Client: How does a small helical binder cover hydrophobic strands bordered by charged side chains and exposed backbone? The target is formylmethanofuran dehydrogenase from Methanomicrobiales.

Target sequence: MSEKTVGPRVGSSYPSFETCVGFHGGACIGLATGYRAATAAMSALRVSRPHDEELVCIAKTDACGVDAIQVVTGCIAGKGNLAVHDCGKHFFSSISRMSARAVRFRVRPDASPEPTEMDGLRKKVRSGAATPDEQSRYRALVRAAMERVLTLPRGDVVEFRGVLAEPSRVARIYASIDCARCGEPVADAKTRIVEGFRVCIPCAEEICRERGNRNA

Starting minibinder: MFESLSPENRDLAIRILEKLYEIAVGDDDDELWQEFAEDFAEFMSRVDDPDDRRELWDAMKDVNYYAQRQQR

Predicted structure:
């Protein structure tokens, strides 16, 4: 049911937001934003269902949105294909083995602005001091925020900072790169990696001659 | 590790793993990520052998496992 509240979609195989709620043990705004980010990433990776042998993920936060990432991508810390390292950055990366696609993305900081009264109500609810009316008001505010996040245009919730679409498309975008040794632009397909540096063919040949002379 | 790869492709695989580790445990940024993505794409364009690709992939998962254990 909730899958149908978002605009048209190509045969969704992604777990629902409700599945993420069941995994997480409750609903929260961060889970909703994480869900939107995860499904956006899967679309950009062209992966239609969770696939733990075809994806790796890195999360730079330990927020509850990471549970949605795990459910939607199939990248789970216990399987070793998800790394979670909270360093104060709210970024995620994911890589697809089969397509060689990769994404770097984040939840936009302004994806879910909180009403001014929400923080006060949250404190009262967590301390047990909230009246029944205050509890009901808090739940209504959280529900409204989650529903808003789940229906916003994708670009209002998720920002992509890097996309590797396909090897041939990346090669076209970076058709000329600078040789690490001589600095001259060279077609990407005409480079070599020597001692960890990408160099043009002439520079690679020079390095090989220098090694040969050194070994001789 | 990577014994089936040429020395050049082995060096590329190692750079991919080093950059992935830095992304996972360090202060990654757009430039580091872009360098990783370019190296990964280059490896996938140069290396067609499914066993060699699988070996890189398994190593990338190992990097994630190590990164996971780097709690602060």
């Amino acid at each position: 049911m909730s899958e149908k509240t978002v605009g048209p979609r190509v045969g969704s195989s992604y777990p629902s937001f409700e599945t993420c709620v069941g995994f997480h043990g409750g609903a929260c705004i961060g889970l909703a934003t994480g869900y939107r980010a995860a499904t956006a990433a899967m679309s950009a990776l062209r992966v239609s269902r969770p696939h733990d042998e075809e994806l790796v993920c890195i999360a730079k936060t330990d927020a509850c949105g990471v549970d949605a990432i795990q459910v939607v991508t199939g990248c789970i810390a216990g399987k070793g294909n998800l790394a979670v390292h909270d360093c104060g950055k709210h970024f995620f990366s994911s890589i697809s083995r089969m397509s060689a696609r990769a994404v770097r993305f984040r939840v936009r900081p302004d994806a879910s602005p909180e009403p001014t009264e929400m923080d006060g109500l949250r404190k009262k609810v967590r301390s047990g001091a909230a009246t029944p009316d205050e509890q009901s008001r808090y739940r209504a505010l959280v529900r409204a925020a989650m529903e808003r996040v789940l229906t916003l245009p994708r670009g209002d919730v998720v920002e992509f900072r890097g996309v590797l679409a396909e090897p041939s498309r990346v090669a076209r975008i970076y058709a000329s790169i600078d040789c690490a040794r001589c600095g001259e632009p060279v077609a990407d397909a005409k480079t070599r990696i020597v001692e960890g540096f990408r160099v043009c063919i002439p520079c690679a040949e020079e390095i090989c001659r220098e090694r040969g002379n050194r070994n001789a | 590790m990577f014994e089936s790869l040429s020395p050049e492709n082995r060096d590329l695989a190692i750079r991919i793993l080093e950059k992935l580790y830095e992304i996972a445990v360090g202060d990654d940024d757009d430039e580091l990520w872009q360098e990783f993505a370019e190296d990964f794409a280059e490896f996938m364009s140069r290396v067609d052998d499914p066993d060699d690709r699988r070996e890189l992939w398994d190593a990338m998962k190992d990097v994630n496992y190590y990164a996971q254990r780097q709690q602060r």

Consultant: It has to bury nonpolar surface while leaving polar groups with partners or water. Every structure and outcome here comes from computational prediction, with no laboratory measurement behind it. Each round applies swaps to the incumbent, the best design so far, and is judged against it.

Client: What do A37F and K61L do?

Consultant: They are predicted to impair binding greatly. In helix 2, binder Ala37 rests on target Leu164, whereas phenylalanine reaches Ala102, Val103, Gly162 and Ile173. In helix 3, leucine gives up a salt bridge to target Glu53. The pose shifts and binder Trp33 and Phe40 lose packing, so the added ring may displace its neighbors.

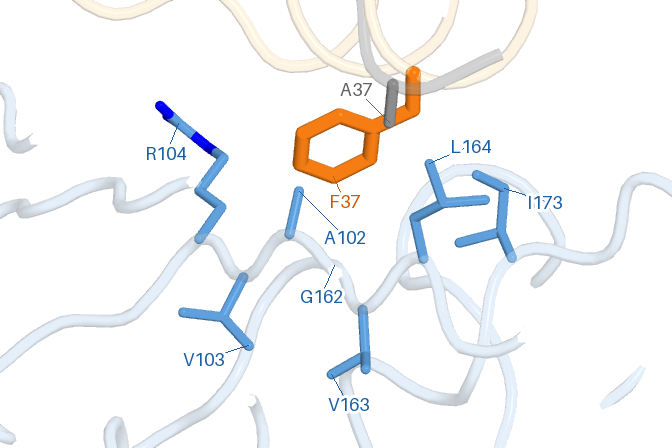
A37F near target Ala102, Val103, Leu164 and Ile173, with the old side chain gray, the new one orange and target residues blue. Here and below, any dashes link polar atoms that lie close in one sampled model; the discussion ignores those that don't recur across predictions.

Client: What about Q34D and Q68H?

Consultant: A predicted gain, making this the incumbent. Binder position 34 trades packing on target Tyr174 for contact with Val163 and a hydrogen bond to its backbone. In helix 3, histidine still touches target Ala77, adds Ala83, and moves its hydrogen bond from the backbone of Ala77 to that of Val84. Both swaps plausibly suit exposed backbone, but their contributions cannot be separated.

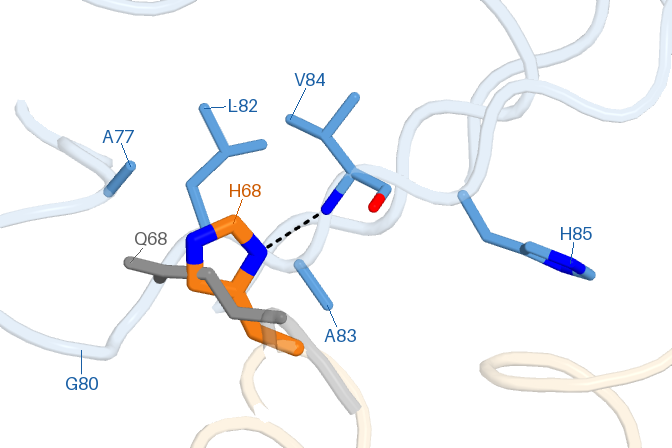
Q68H beside target Ala77, Ala83 and Val84.

Client: And D27R with R54M?

Consultant: Predicted binding is essentially unchanged, so the incumbent stays. Binder loop position 27 only grazes the target in either form. Methionine in helix 3 replaces a positive charge near target Arg97 with packing, which looks sensible, but binder Gly26 loses its backbone hydrogen bond to target Lys60. The effects may be small or may cancel.

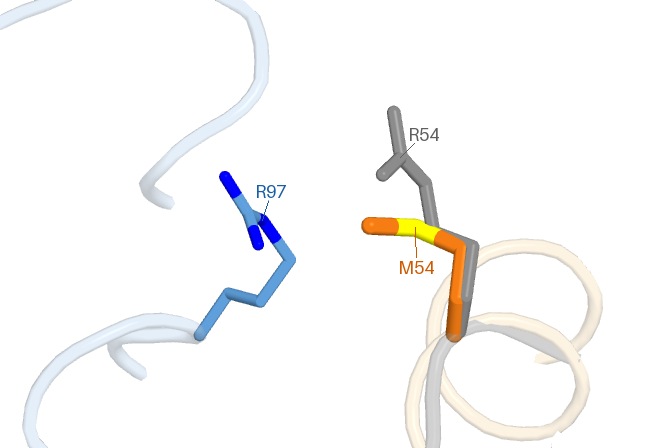
R54M beside target Arg97, with the old binder overlaid on the new pose.

Client: How do D28E and F36L fare?

Consultant: They bring a large predicted loss. Binder Asp28 makes a salt bridge to target Arg104 and a backbone hydrogen bond to Lys89; the longer glutamate merely packs there. Leucine at binder position 36 still meets target Ile95, but binder Trp33 loses its hydrogen bond to target Val163. Keeping a charge or a hydrophobic character need not preserve the geometry.

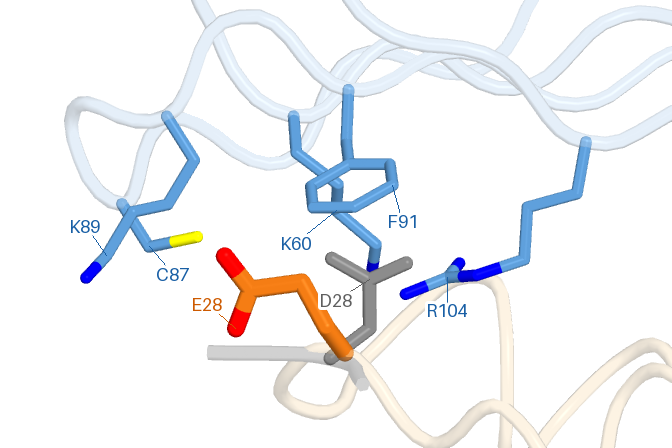
D28E among target Lys89, Phe91 and Arg104.

Client: What happens with D29S and S45G?

Consultant: The pair is predicted to improve binding and is carried forward. Binder loop position 29 only brushes target Arg104 before and after, while position 45 in helix 2 loses its faint contacts. Nearby, the backbone of binder Asp28 switches its hydrogen bond from target Lys89 to Arg104. The contacts do not really explain the gain.

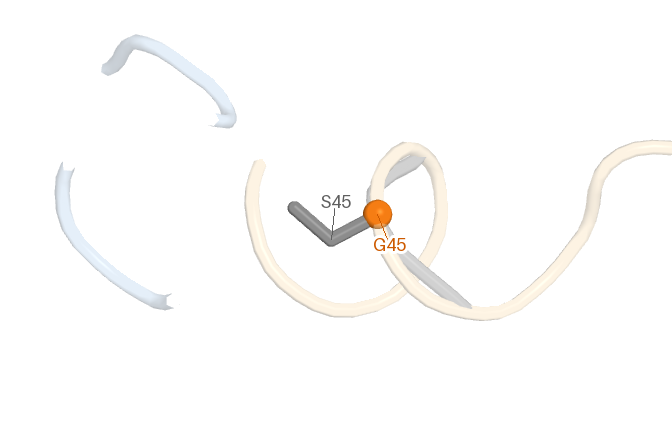
S45G, with the old binder overlaid on the new pose and no target residue near enough to draw.

Client: What of V25Q and W33L?

Consultant: A large predicted loss, with no reliable placement of the binder. In the incumbent, Val25 in helix 1 bonds through its backbone to target His85. Binder Trp33 in helix 2 lies across target Ser93, Ala102, Val103, Arg104 and Gly162. Leucine may be too small for that surface, though the glutamine could also contribute.

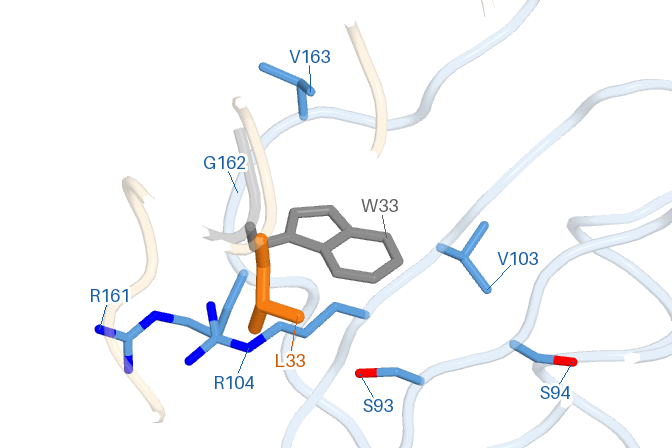
W33L overlaid on the earlier pose, near target Ser93, Val103 and Arg104.

Client: How about L20D and G26D?

Consultant: These are predicted to impair binding severely, leaving the complex uncertain. Binder Leu20 only skims target Ile58 and Ile95, and Gly26 has little contact in this incumbent. Perhaps a charge at position 20 disturbs the packing of helix 1 within the binder, or aspartate alters the loop.

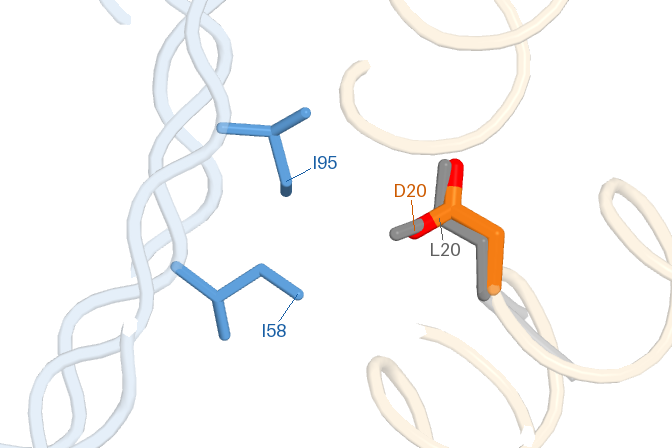
L20D overlaid on the earlier pose, near target Ile58 and Ile95.

Client: What comes of W33F, N64V and Y65A?

Consultant: Together they give a predicted gain and become the incumbent. Phenylalanine keeps a ring against target Ser93, Ala102, Val103 and Arg104, without tryptophan's hydrogen bond. In helix 3, valine gives up a hydrogen bond to target Cys57 and packs against Val56, Asn81, Leu82 and Ala83, a largely nonpolar patch that may suit it. Alanine touches target Gly80 as tyrosine does. The pose shifts, bringing binder Glu38 against target Ile173, and no single swap can take the credit.

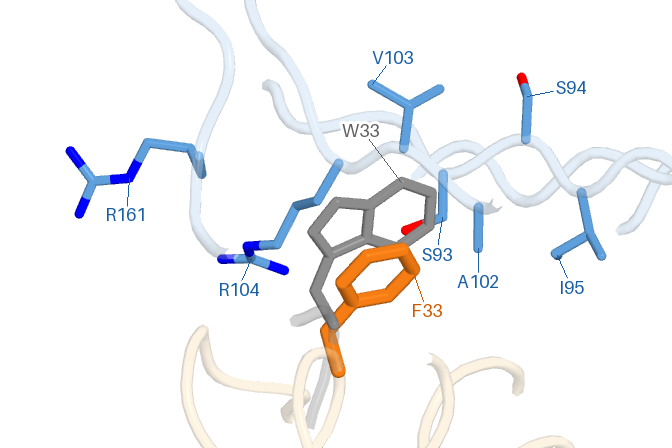
W33F against target Ser93, Ala102, Val103 and Arg104.

Client: And F33V, F36N and A41D?

Consultant: The predicted loss is large, and no dependable pose emerges. Helix 2 loses the ring lying over target Ala102 and Val103 and the ring against Ile95, while gaining a charge at a marginal contact. Stripping so much hydrophobic surface is a likely cause.

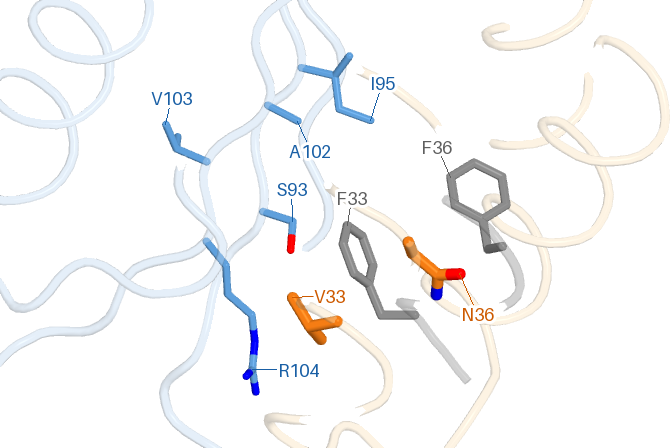
F33V and F36N near target Ile95, Ala102 and Val103.

Client: What do D30Y, E38Q and F40Y give?

Consultant: They are predicted to impair binding sharply. Binder Asp30 forms salt bridges with target Arg104 and Arg161, and binder Glu38 with target Arg169; the neutral replacements lose them all. Binder Tyr40 keeps its packing and adds hydrogen bonds to the backbone of target Ser96 and Arg97. Those apparently cannot make up for the missing charge pairs.

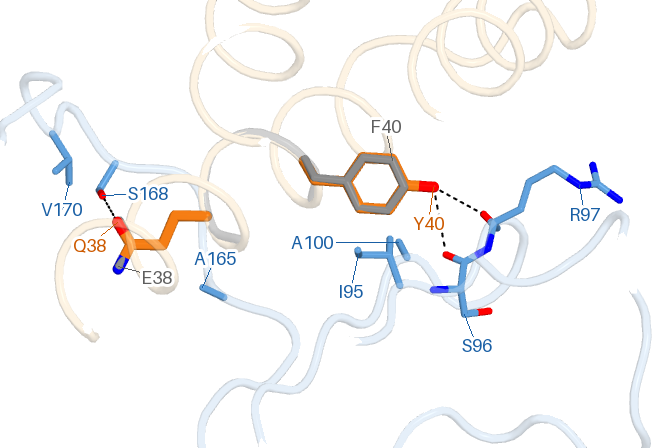
F40Y and E38Q near target Ile95, Ser96, Arg97 and Ala165, with the old binder overlaid on the new pose.

Client: How about D30L with M60F?

Consultant: That is a predicted loss. Leucine lies against target Arg161 and Gly162 but cannot form aspartate's salt bridges. Phenylalanine in helix 3 turns a glancing contact with target Ile95 into real packing. Again, an added contact seems not to repay leaving the arginines without that acid.

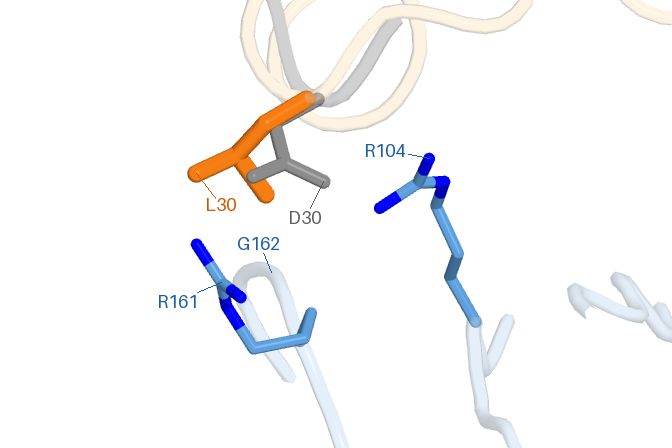
D30L beside target Arg104, Arg161 and Gly162.

Client: And D30N, F33L and A67G?

Consultant: A large predicted loss follows. Asparagine hydrogen bonds to target Arg104, but the salt bridges go. Leucine retains target Val103 and Arg104 while losing Ser93 and Ala102. Binder position 67 has no stable contact either way, although glycine could loosen helix 3. Any of these may contribute.

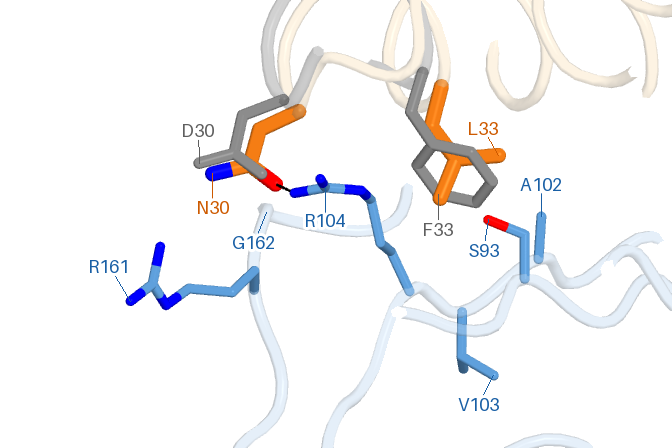
F33L and D30N near target Ser93, Ala102, Arg104 and Arg161.

Client: What about A24G and S29D?

Consultant: Predicted binding holds level, and neither swap is kept. Glycine in helix 1 loses alanine's packing against target Ile58 but preserves the backbone hydrogen bond to Lys60. Binder position 29 remains at the fringe of target Arg104. Neither side chain appears decisive here.

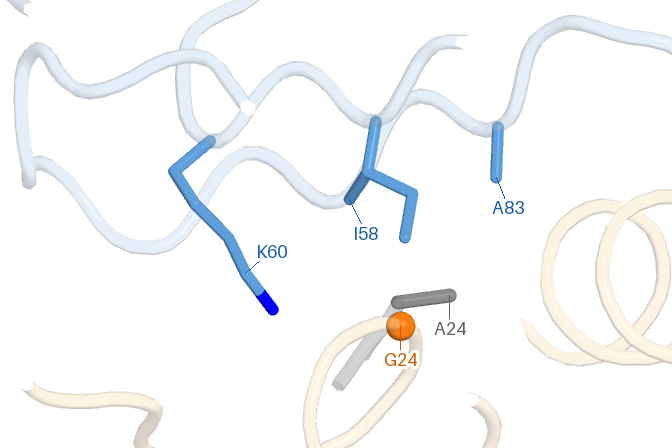
A24G beside target Ile58 and Lys60.

Client: How do G26T and K61L turn out?

Consultant: There is no clear predicted change, so the incumbent stands. Leucine again loses the salt bridge to target Glu53 and touches Asn81. Threonine's backbone bonds to target Lys60 and now His85, and binder Asp28 gains a salt bridge to target Lys60. This casts suspicion on A37F in the first round, though the design differs and the new loop contacts could mask a cost of K61L.

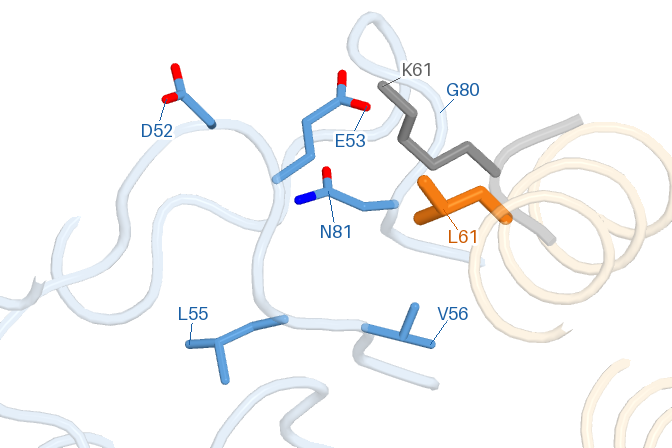
K61L near target Glu53, Val56 and Asn81.

Client: What happens with D28T, F40I and Q71M?

Consultant: The set is predicted to impair binding. Threonine touches target Arg104 without a salt bridge and loses the backbone bond to Lys89. Isoleucine scarcely reaches target Ile95 and Ala100, which phenylalanine covers. Near the binder's end, methionine meets target His85 as glutamine does. The pose shifts, and the first two swaps are the likelier causes.

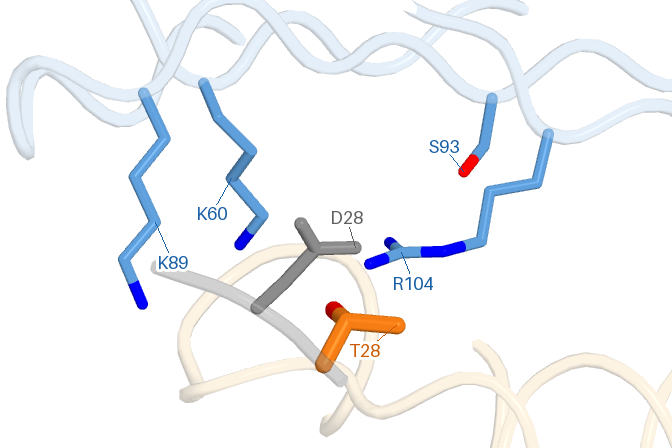
D28T near target Lys60, Lys89 and Arg104.

Client: And S29E with F40L?

Consultant: Another predicted loss. Like isoleucine, leucine falls short of target Ile95 and Ala100, while binder position 29 stays peripheral. Binder Glu38 also slips off target Ile173. The pattern suggests that binder position 40 needs the reach of a ring.

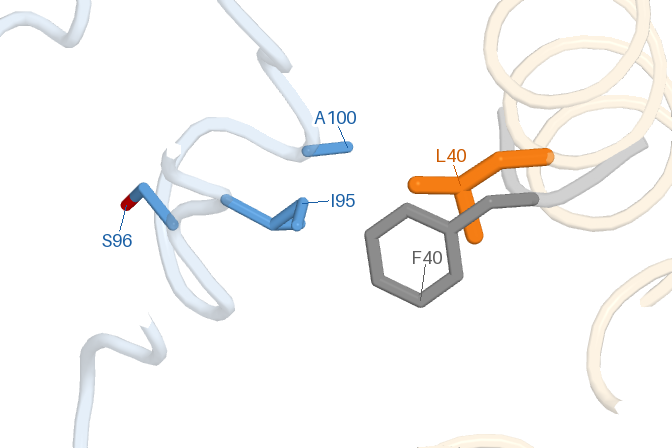
F40L beside target Ile95, Ser96 and Ala100.

Client: What do S29K, W57E and V64D do?

Consultant: They are predicted to impair binding heavily, with no trustworthy bound arrangement. Binder Trp57 in helix 3 spans target Glu54 to Val56 and Ile95 to Arg97, and hydrogen bonds to the backbone of Glu53. Replacing it and binder Val64 with acids probably removes packing and puts charges where shedding water is costly.

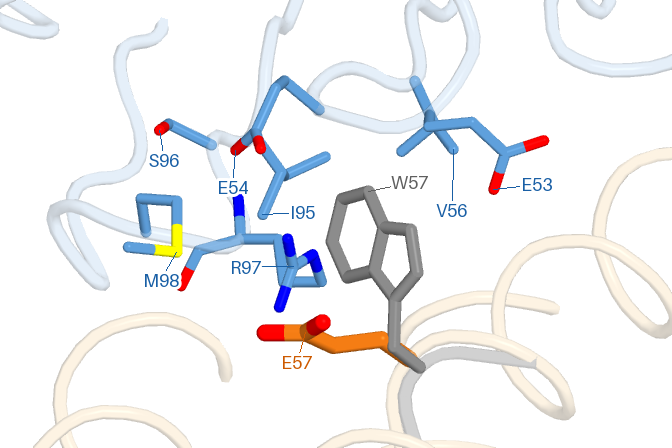
W57E overlaid on the earlier pose, near target Glu53, Val56, Ile95 and Arg97.

Client: How about A24Q and W57Y?

Consultant: The result is a large predicted loss. Glutamine retains alanine's contacts with target Ile58 and Lys60. Tyrosine bonds to the backbone of target Glu53 and Leu55 but no longer touches Ile95 or Ser96. The pose shifts, and binder Ile23, Val25 and Gly26 lose contacts. Tryptophan's broader ring may set the binder's position, although the swaps are not separated.

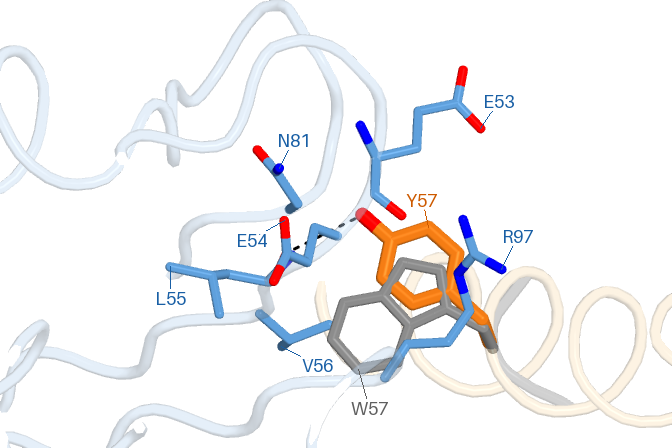
W57Y near target Glu53, Leu55, Val56 and Arg97, with the old binder overlaid on the new pose.

Client: Which design is best overall?

Consultant: The one carrying D29S, W33F, Q34D, S45G, N64V, Y65A and Q68H, a large predicted gain over the start with a confidently modelled interface.

Its sequence: MFESLSPENRDLAIRILEKLYEIAVGDDSDELFDEFAEDFAEFMGRVDDPDDRRELWDAMKDVVAYAHRQQR

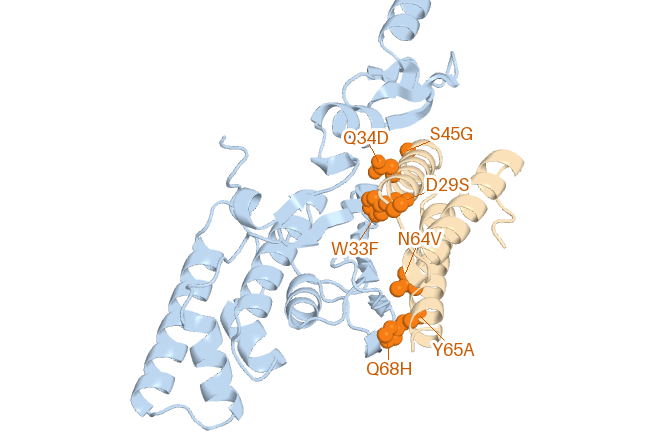
The final complex, with the target pale blue, the binder pale orange and side chains that differ from the start as orange spheres.

Client: So what does this target want from a binder?

Consultant: The predictions favor aromatic rings on the target's strands: binder Phe33 over target Ala102 and Val103, binder Phe36 and Phe40 around target Ile95, and binder Trp57 bridging target Val56 and Ile95. Binder position 33 accepts tryptophan or phenylalanine. Alongside, they favor a compact hydrophobe at binder position 64, and side chains that can bond to target backbone, such as binder Asp34 and His68.

Around that center they favor acids facing arginines: binder Asp28 and Asp30 at target Arg104, with the latter also reaching Arg161, and binder Asp34 and Glu38 at target Arg169. Binder positions 23 to 26 hold target Lys60 and His85 through backbone hydrogen bonds, and positions 27, 29 and 54 appear more tolerant.

Because the swaps come in groups, these preferences are inferences. With that limit, the predictions argue against replacing the rings with aliphatic or small polar side chains, shrinking binder Trp57, neutralizing the acids, adding bulk at binder position 37, or putting charges on the hydrophobic face.